User: The target is UPF0122 protein H9671_03455 from Bacillota.

Target sequence: MSEGKDLQFSMLLDFYGAVLTEKQRDVMELYYNEDLSLGEIAEHENITRQGVRDSIKRGEAQLTEMEEKLQMLQSFQELGELLPKISALSAQIFDENDRHKYSKTIERAAEEIRLLADRYMEKYFN

Starting minibinder: MSLNRSPKQRRPAELRRTLGIIGIANYARELVRNGEDKALAIKLVEGAIKSAKEMENPKTREMLLKSLRPILKEVQA

A model of the two together, with the target as the first chain:
């Protein structure tokens, strides 16, 4: 049964899982990354459904508190939005140089910037 | 960590985990440098080290531990 899970917690768990106990982290992984129901997790971990619910709520609060302080997810998402803009601007510089007074130095720099932005997008945001 | 993630999902997750470990440790160091909760800072760095030891990639694991050990000494001092 779907419980309307907030999928940002899967990413928050990646950033901040180190602040959780091993048991909290295991429960949160099953809930957000394996998409198990509370009942399935309770059976898997041999605890009550209420125990699972309490562990998830406590874990969510800790992850949210860390994000409020560190903003790593927000910064990561902003970088993911910035890199395509850098790539597009670099392409525009390449095209303007090609259509106007040509400079090989400008061509090389623009192409290098575009390739760097595209490489990071593919490696980390794809 | 979920071992059922696809390679495309796993690569960004590993980066986020690495950045998180580093970010948590740096935050702990700032707590101590600002004269704040030293006990919390120690706990945070110890958690970061435990998480780094669990990293599957040995190069990433060693890089993280090399960075984290001096930070632990600083927050304990």
């Amino acid at each position: 049964m779907s419980e309307g899970k907030d999928l940002q917690f899967s990413m928050l768990l990646d950033f901040y899982g180190a602040v959780l106990t091993e048991k909290q982290r295991d429960v949160m992984e099953l809930y957000y990354n394996e998409d198990l129901s509370l009942g399935e997790i309770a059976e898997h971990e041999n605890i009550t459904r209420q125990g699972v619910r309490d562990s998830i709520k406590r874990g969510e609060a800790q992850l949210t508190e860390m994000e409020e302080k560190l903003q790593m997810l927000q910064s990561f998402q902003e970088l993911g939005e910035l890199l395509p803009k850098i790539s597009a601007l670099s392409a525009q510089i390449f095209d303007e140089n090609d259509r106007h007074k040509y400079s090989k130095t400008i061509e090389r720099a623009a192409e290098e910037i575009r390739l760097l932005a595209d490489r990071y997008m593919e490696k980390y945001f794809n | 960590m979920s071992l059922n993630r696809s390679p495309k999902q796993r690569r960004p997750a590993e980066l986020r985990r690495t950045l998180g470990i580093i970010g948590i440790a740096n935050y702990a160091r700032e707590l101590v440098r600002n004269g704040e909760d030293k006990a919390l800072a120690i706990k945070l760095v110890e958690g970061a080290i435990k998480s780094a030891k669990e990293m599957e990639n040995p190069k990433t694991r060693e890089m993280l531990l090399k960075s984290l050990r001096p930070i632990l000494k600083e927050v304990q001092a």

Every structure and every shift in binding here comes from computation, not measurement.

In the first round, does G20A/E54D make the binder less sticky toward the target?

Reply: Yes, far less sticky, the prediction says. Binder Gly20 grazes target Phe15 and Met72, and binder Glu54 forms a salt bridge with target Arg25 while lying near the like-charged Glu22. With both swaps, no reliable complex emerges, so neither can be singled out. Both are dropped.

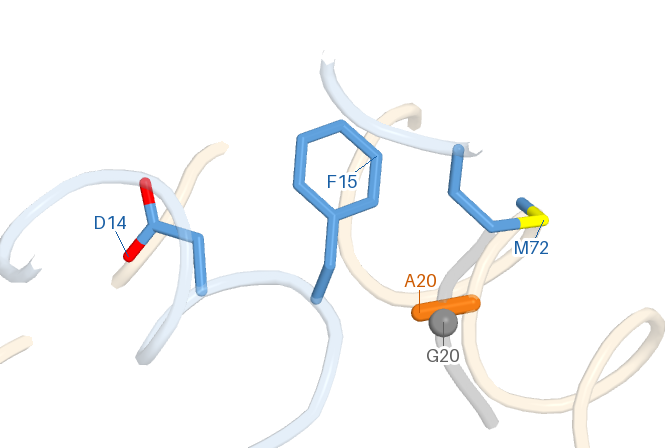
G20A is shown by target Asp14, Phe15 and Met72, with the old side chain gray, the new one orange and target residues blue. In every panel, a dashed line is a polar contact in that particular model; the text follows the consensus of the predictions, so the two can differ.

User: What would you expect from G23A?

Reply: Expect stronger binding. Gly23, in the binder's first helix, only brushes target Leu70 and Met72, whereas alanine packs against Met72. Its methyl group probably fills a small hydrophobic gap and may steady the helix. G23A enters the working design.

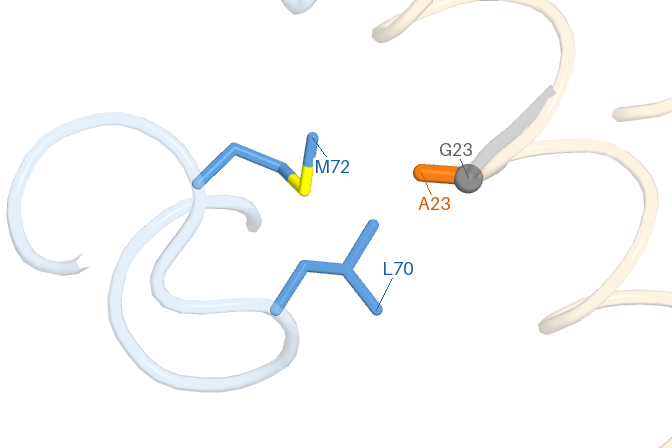
G23A is shown with target Leu70 and Met72.

User: Which way does binding move with R11F/E54D?

Reply: Upward: predicted binding improves. Binder Arg11 has no lasting contact, but phenylalanine lies against target Lys123 and Tyr124, whose carbon chain and ring suit an aromatic neighbor. The shorter binder Asp54 gives up the salt bridge to target Arg25. Both swaps are kept. Since E54D is tolerated here, G20A is the likelier cause of the first round's loss, perhaps through crowding.

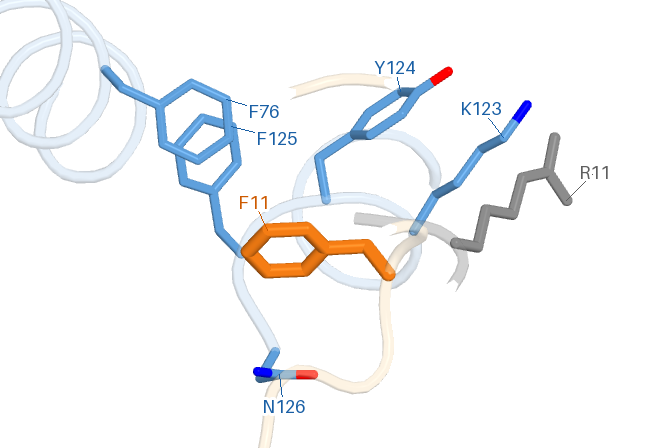
R11F is shown with target Phe76 and Lys123 through Asn126, the old binder overlaid on the new pose.

User: Does the D54E variant hold on more tightly?

Reply: Seemingly not; its modelled grip stays similar. Glutamate in the binder's second helix regains the salt bridge to target Arg25, to no evident benefit. That points to R11F as the source of the previous gain. Asp54 stays.

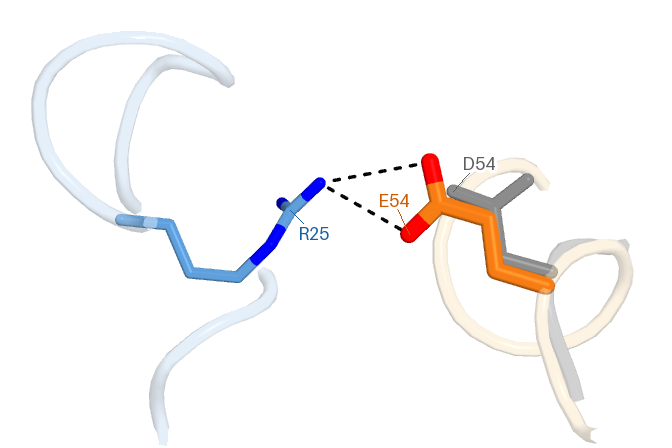
D54E is shown with target Arg25.

User: Is the binder less sticky with I21L?

Reply: No, it is predicted to be about equally sticky. Binder Ile21 skims target Phe15, and leucine skims both Phe15 and Ala18, while binder Ser51 loses its packing on Ala18. Neither of these similar side chains engages much, and Ile21 remains.

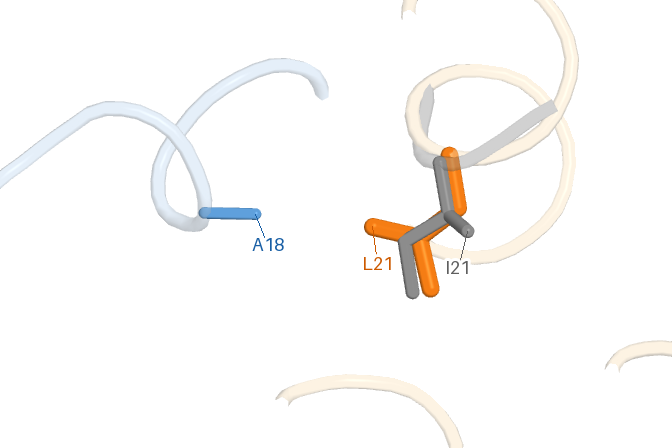
I21L is shown with target Ala18.

User: What should I expect if P12Q is applied?

Reply: Stronger binding, probably. Binder Pro12 rests on target Tyr124. Glutamine keeps that contact and donates a hydrogen bond to the backbone of target Lys123, which proline cannot do. Binder Lys8 also gains a salt bridge and a hydrogen bond with target Glu122, and binder Leu3 a backbone hydrogen bond to target Glu34. The benefit may therefore include a better seating of the binder's N-terminal stretch. P12Q is carried forward.

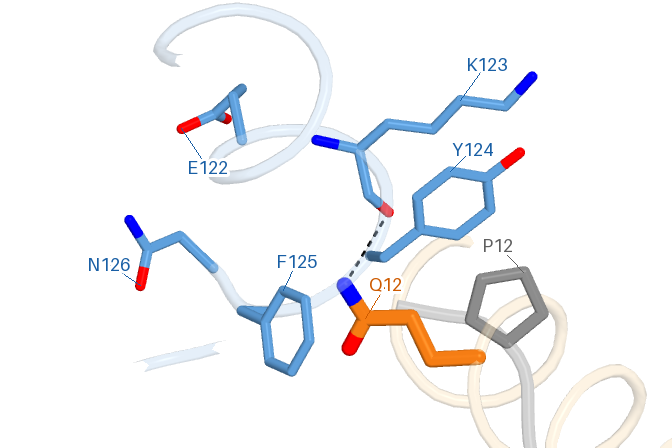
P12Q is shown with target Glu122 through Asn126.

User: In which direction does L3R shift binding?

Reply: Neither way, by the prediction. Leu3, in the binder's opening loop, hydrogen bonds to target Glu34 through its backbone. Arginine hardly reaches Glu34 and forms no salt bridge despite the opposite charge. The working design keeps Leu3.

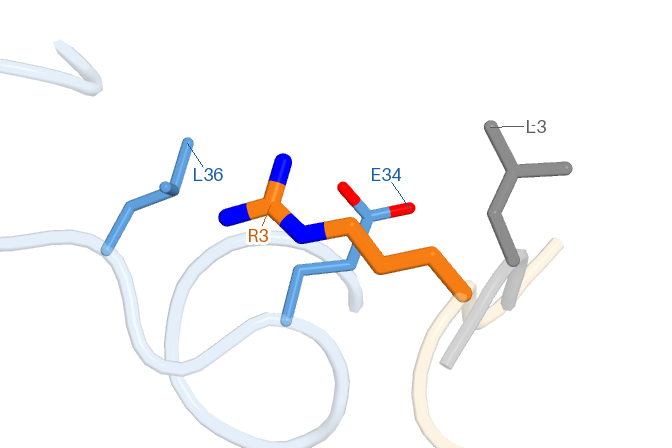
L3R is shown with target Glu34 and Leu36.

User: Does L15F tighten the binder's hold?

Reply: Seemingly yes, in the model. Binder Leu15 packs against target Tyr124, while phenylalanine reaches both Tyr124 and Phe76. The larger, flat ring plausibly fits better between these two aromatic residues. L15F joins the working design.

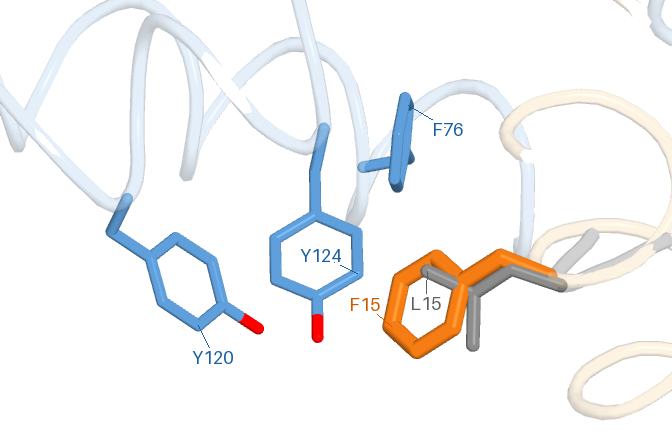
L15F is shown with target Phe76, Tyr120 and Tyr124.

User: Does the binder lose stickiness with A48R?

Reply: Yes, it is computed to be less sticky. Ala48, in the binder's second helix, just grazes target Ala18. Arginine packs there and hydrogen bonds to that residue's backbone, but binder Lys50 loses its salt bridge to target Glu22, and binder Ser2 and Asn4 lose hydrogen bonds to target Glu34. The long side chain may nudge the binder out of position. Ala48 stays.

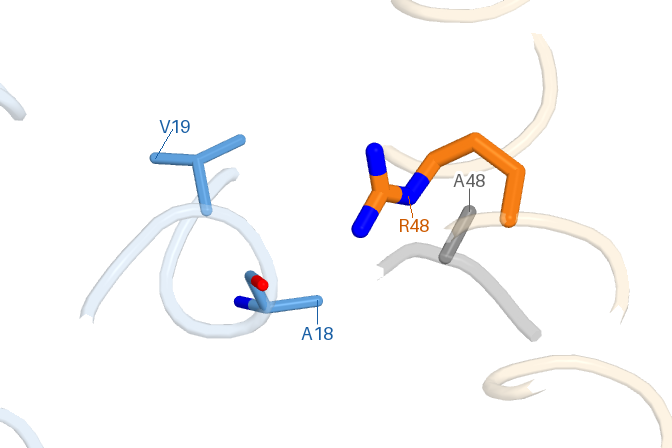
A48R is shown with target Ala18 and Val19.

User: What would you expect of R17K?

Reply: Expect roughly unchanged binding. Binder Arg17 makes only glancing contact with target Asp14 and Phe15, and lysine does the same with the same charge. Arg17 is retained.

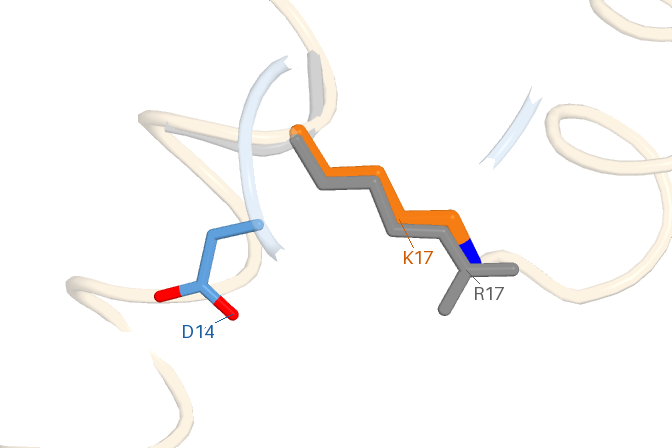
R17K is shown with target Asp14.

User: For Q12P, which way does binding go?

Reply: Downward: predicted binding deteriorates. Proline packs on target Tyr124 and Asn126 but lacks glutamine's hydrogen bond to the Lys123 backbone. Binder Asn4 gains packing on target Glu34, yet hydrogen bonds from binder Leu3 and Asn4 to Glu34, and from binder Lys8 to target Glu122, vanish. This reversal supports the value of that polar network, and Gln12 stays.

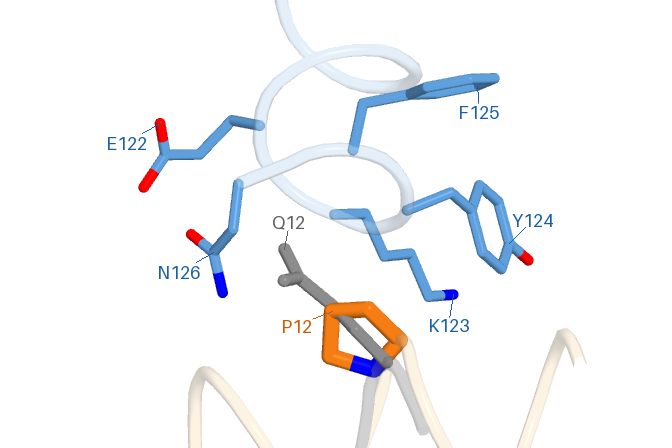
Q12P is shown with target Glu122 through Asn126.

User: Does the A13G variant grip more tightly?

Reply: Apparently not; the computed grip is similar. Alanine and glycine at this binder position both merely brush target Asp14. Binder Asn4 loses a hydrogen bond to target Asn33, and binder Leu19 its packing on target Phe76, without evident cost. Ala13 remains.

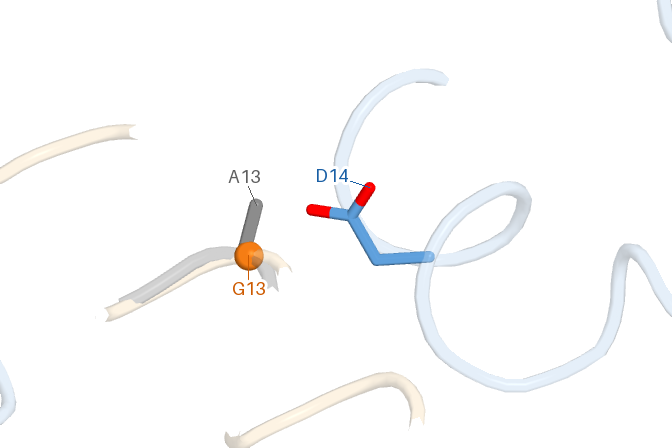
A13G is shown with target Asp14.

User: With Y27I, does the binder become less sticky?

Reply: Yes, the predicted drop is large. Binder Tyr27 spans target Lys69 and Leu70, whereas isoleucine reaches only Leu70, and binder Ile24 comes away from target Tyr16. A shorter, branched side chain apparently cannot cover the surface that the ring does. Tyr27 is kept.

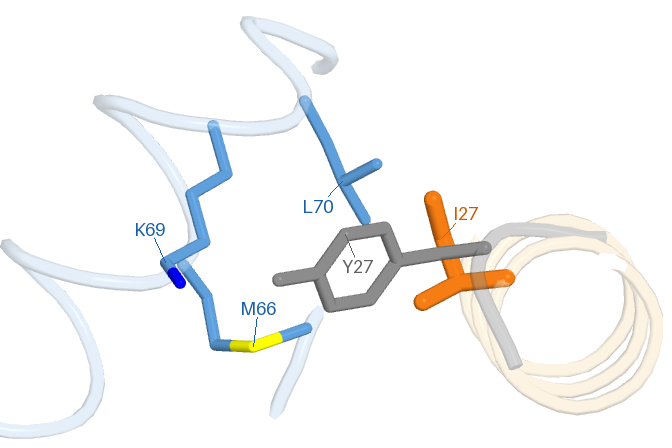
Y27I is shown with target Met66, Lys69 and Leu70.

User: What would you expect if Y27T/L44F were applied?

Reply: Weaker binding, likely. Binder Thr27 loses target Lys69 and scarcely meets Leu70. Phenylalanine at binder position 44 keeps leucine's contact with target Val19 and adds Met66, while binder Leu19 slips off target Phe76. Given Y27I, the missing tyrosine is the main suspect, though the two effects are not separated. Neither swap is kept.

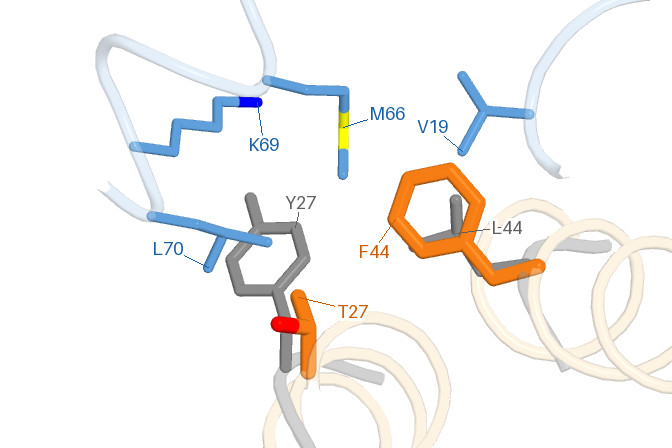
Y27T/L44F is shown with target Val19, Met66, Lys69 and Leu70.

User: Which direction does binding take with L44Y?

Reply: No directional change is predicted. Tyrosine also extends the contact from target Val19 to Met66, while binder Asn4 loses its hydrogen bond to target Asn33. A ring seems to fit here without paying off, which adds to the suspicion on Y27T. Leu44 stays.

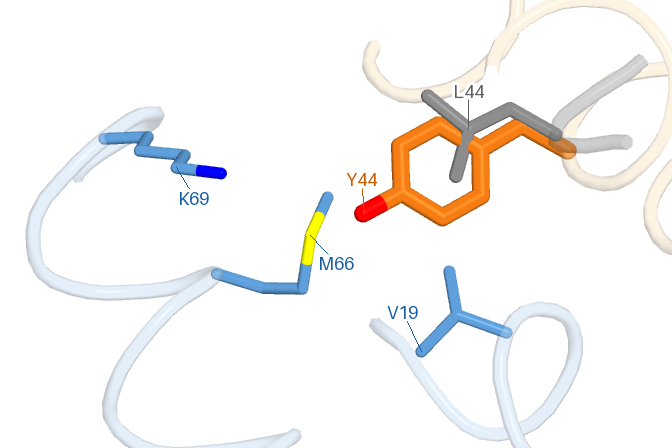
L44Y is shown with target Val19, Met66 and Lys69.

User: Does D54S give a tighter hold?

Reply: Seemingly not; the modelled hold is much the same. Binder Asp54 only grazes target Arg25, and serine has no persistent contact, so an acid appears dispensable here. The working design keeps Asp54.

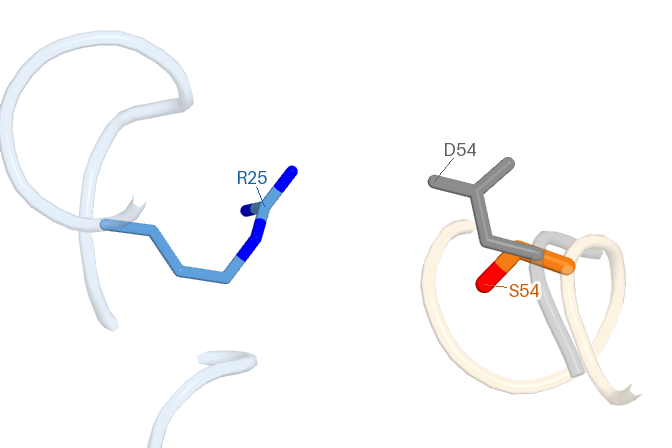
D54S is shown with target Arg25.

User: Which design comes out best overall?

Reply: The one carrying R11F/P12Q/L15F/G23A/E54D. It is predicted to bind far better than the start, with a confidently modelled interface.

Final sequence: MSLNRSPKQRFQAEFRRTLGIIAIANYARELVRNGEDKALAIKLVEGAIKSAKDMENPKTREMLLKSLRPILKEVQA

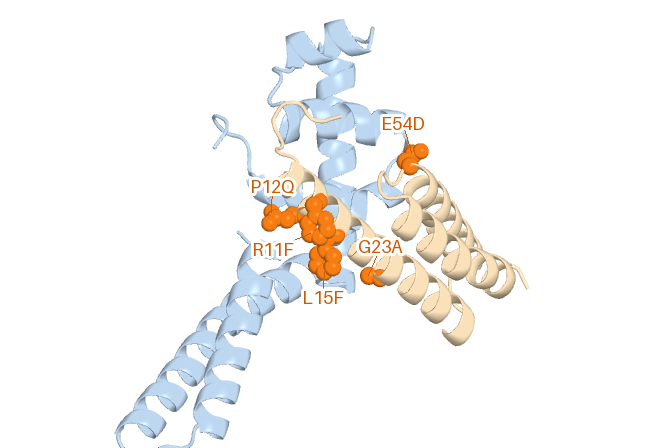
The final complex has the target in pale blue, the binder in pale orange and side chains that differ from the start as orange spheres.

User: What does this target want from a binder?

Reply: The predictions favor a first helix that presents aromatic rings: binder Phe11 against target Lys123 and Tyr124, binder Phe15 against target Phe76 and Tyr124, and binder Tyr27 across target Lys69 and Leu70. They also favor alanine over glycine at binder position 23, facing target Met72, and glutamine at 12, which hydrogen bonds to the target backbone and appears to help binder Lys8 reach target Glu122.

Other modelled contacts are never varied directly, so their worth is less certain. Binder Arg5 and Arg16 pair with target Asp14, and binder Lys50 with target Glu22. Binder Leu19 packs on target Phe15 and Phe76, and binder Ile24 on target Tyr16 and Val19.

Binder positions 3, 13, 17, 21, 44 and 54 tolerate the single swaps tried, and extra contacts at 44 or 54 bring no predicted gain. The predictions argue against proline at 12, arginine at 48, trading Tyr27 for a smaller branched residue and, less certainly, enlarging Gly20.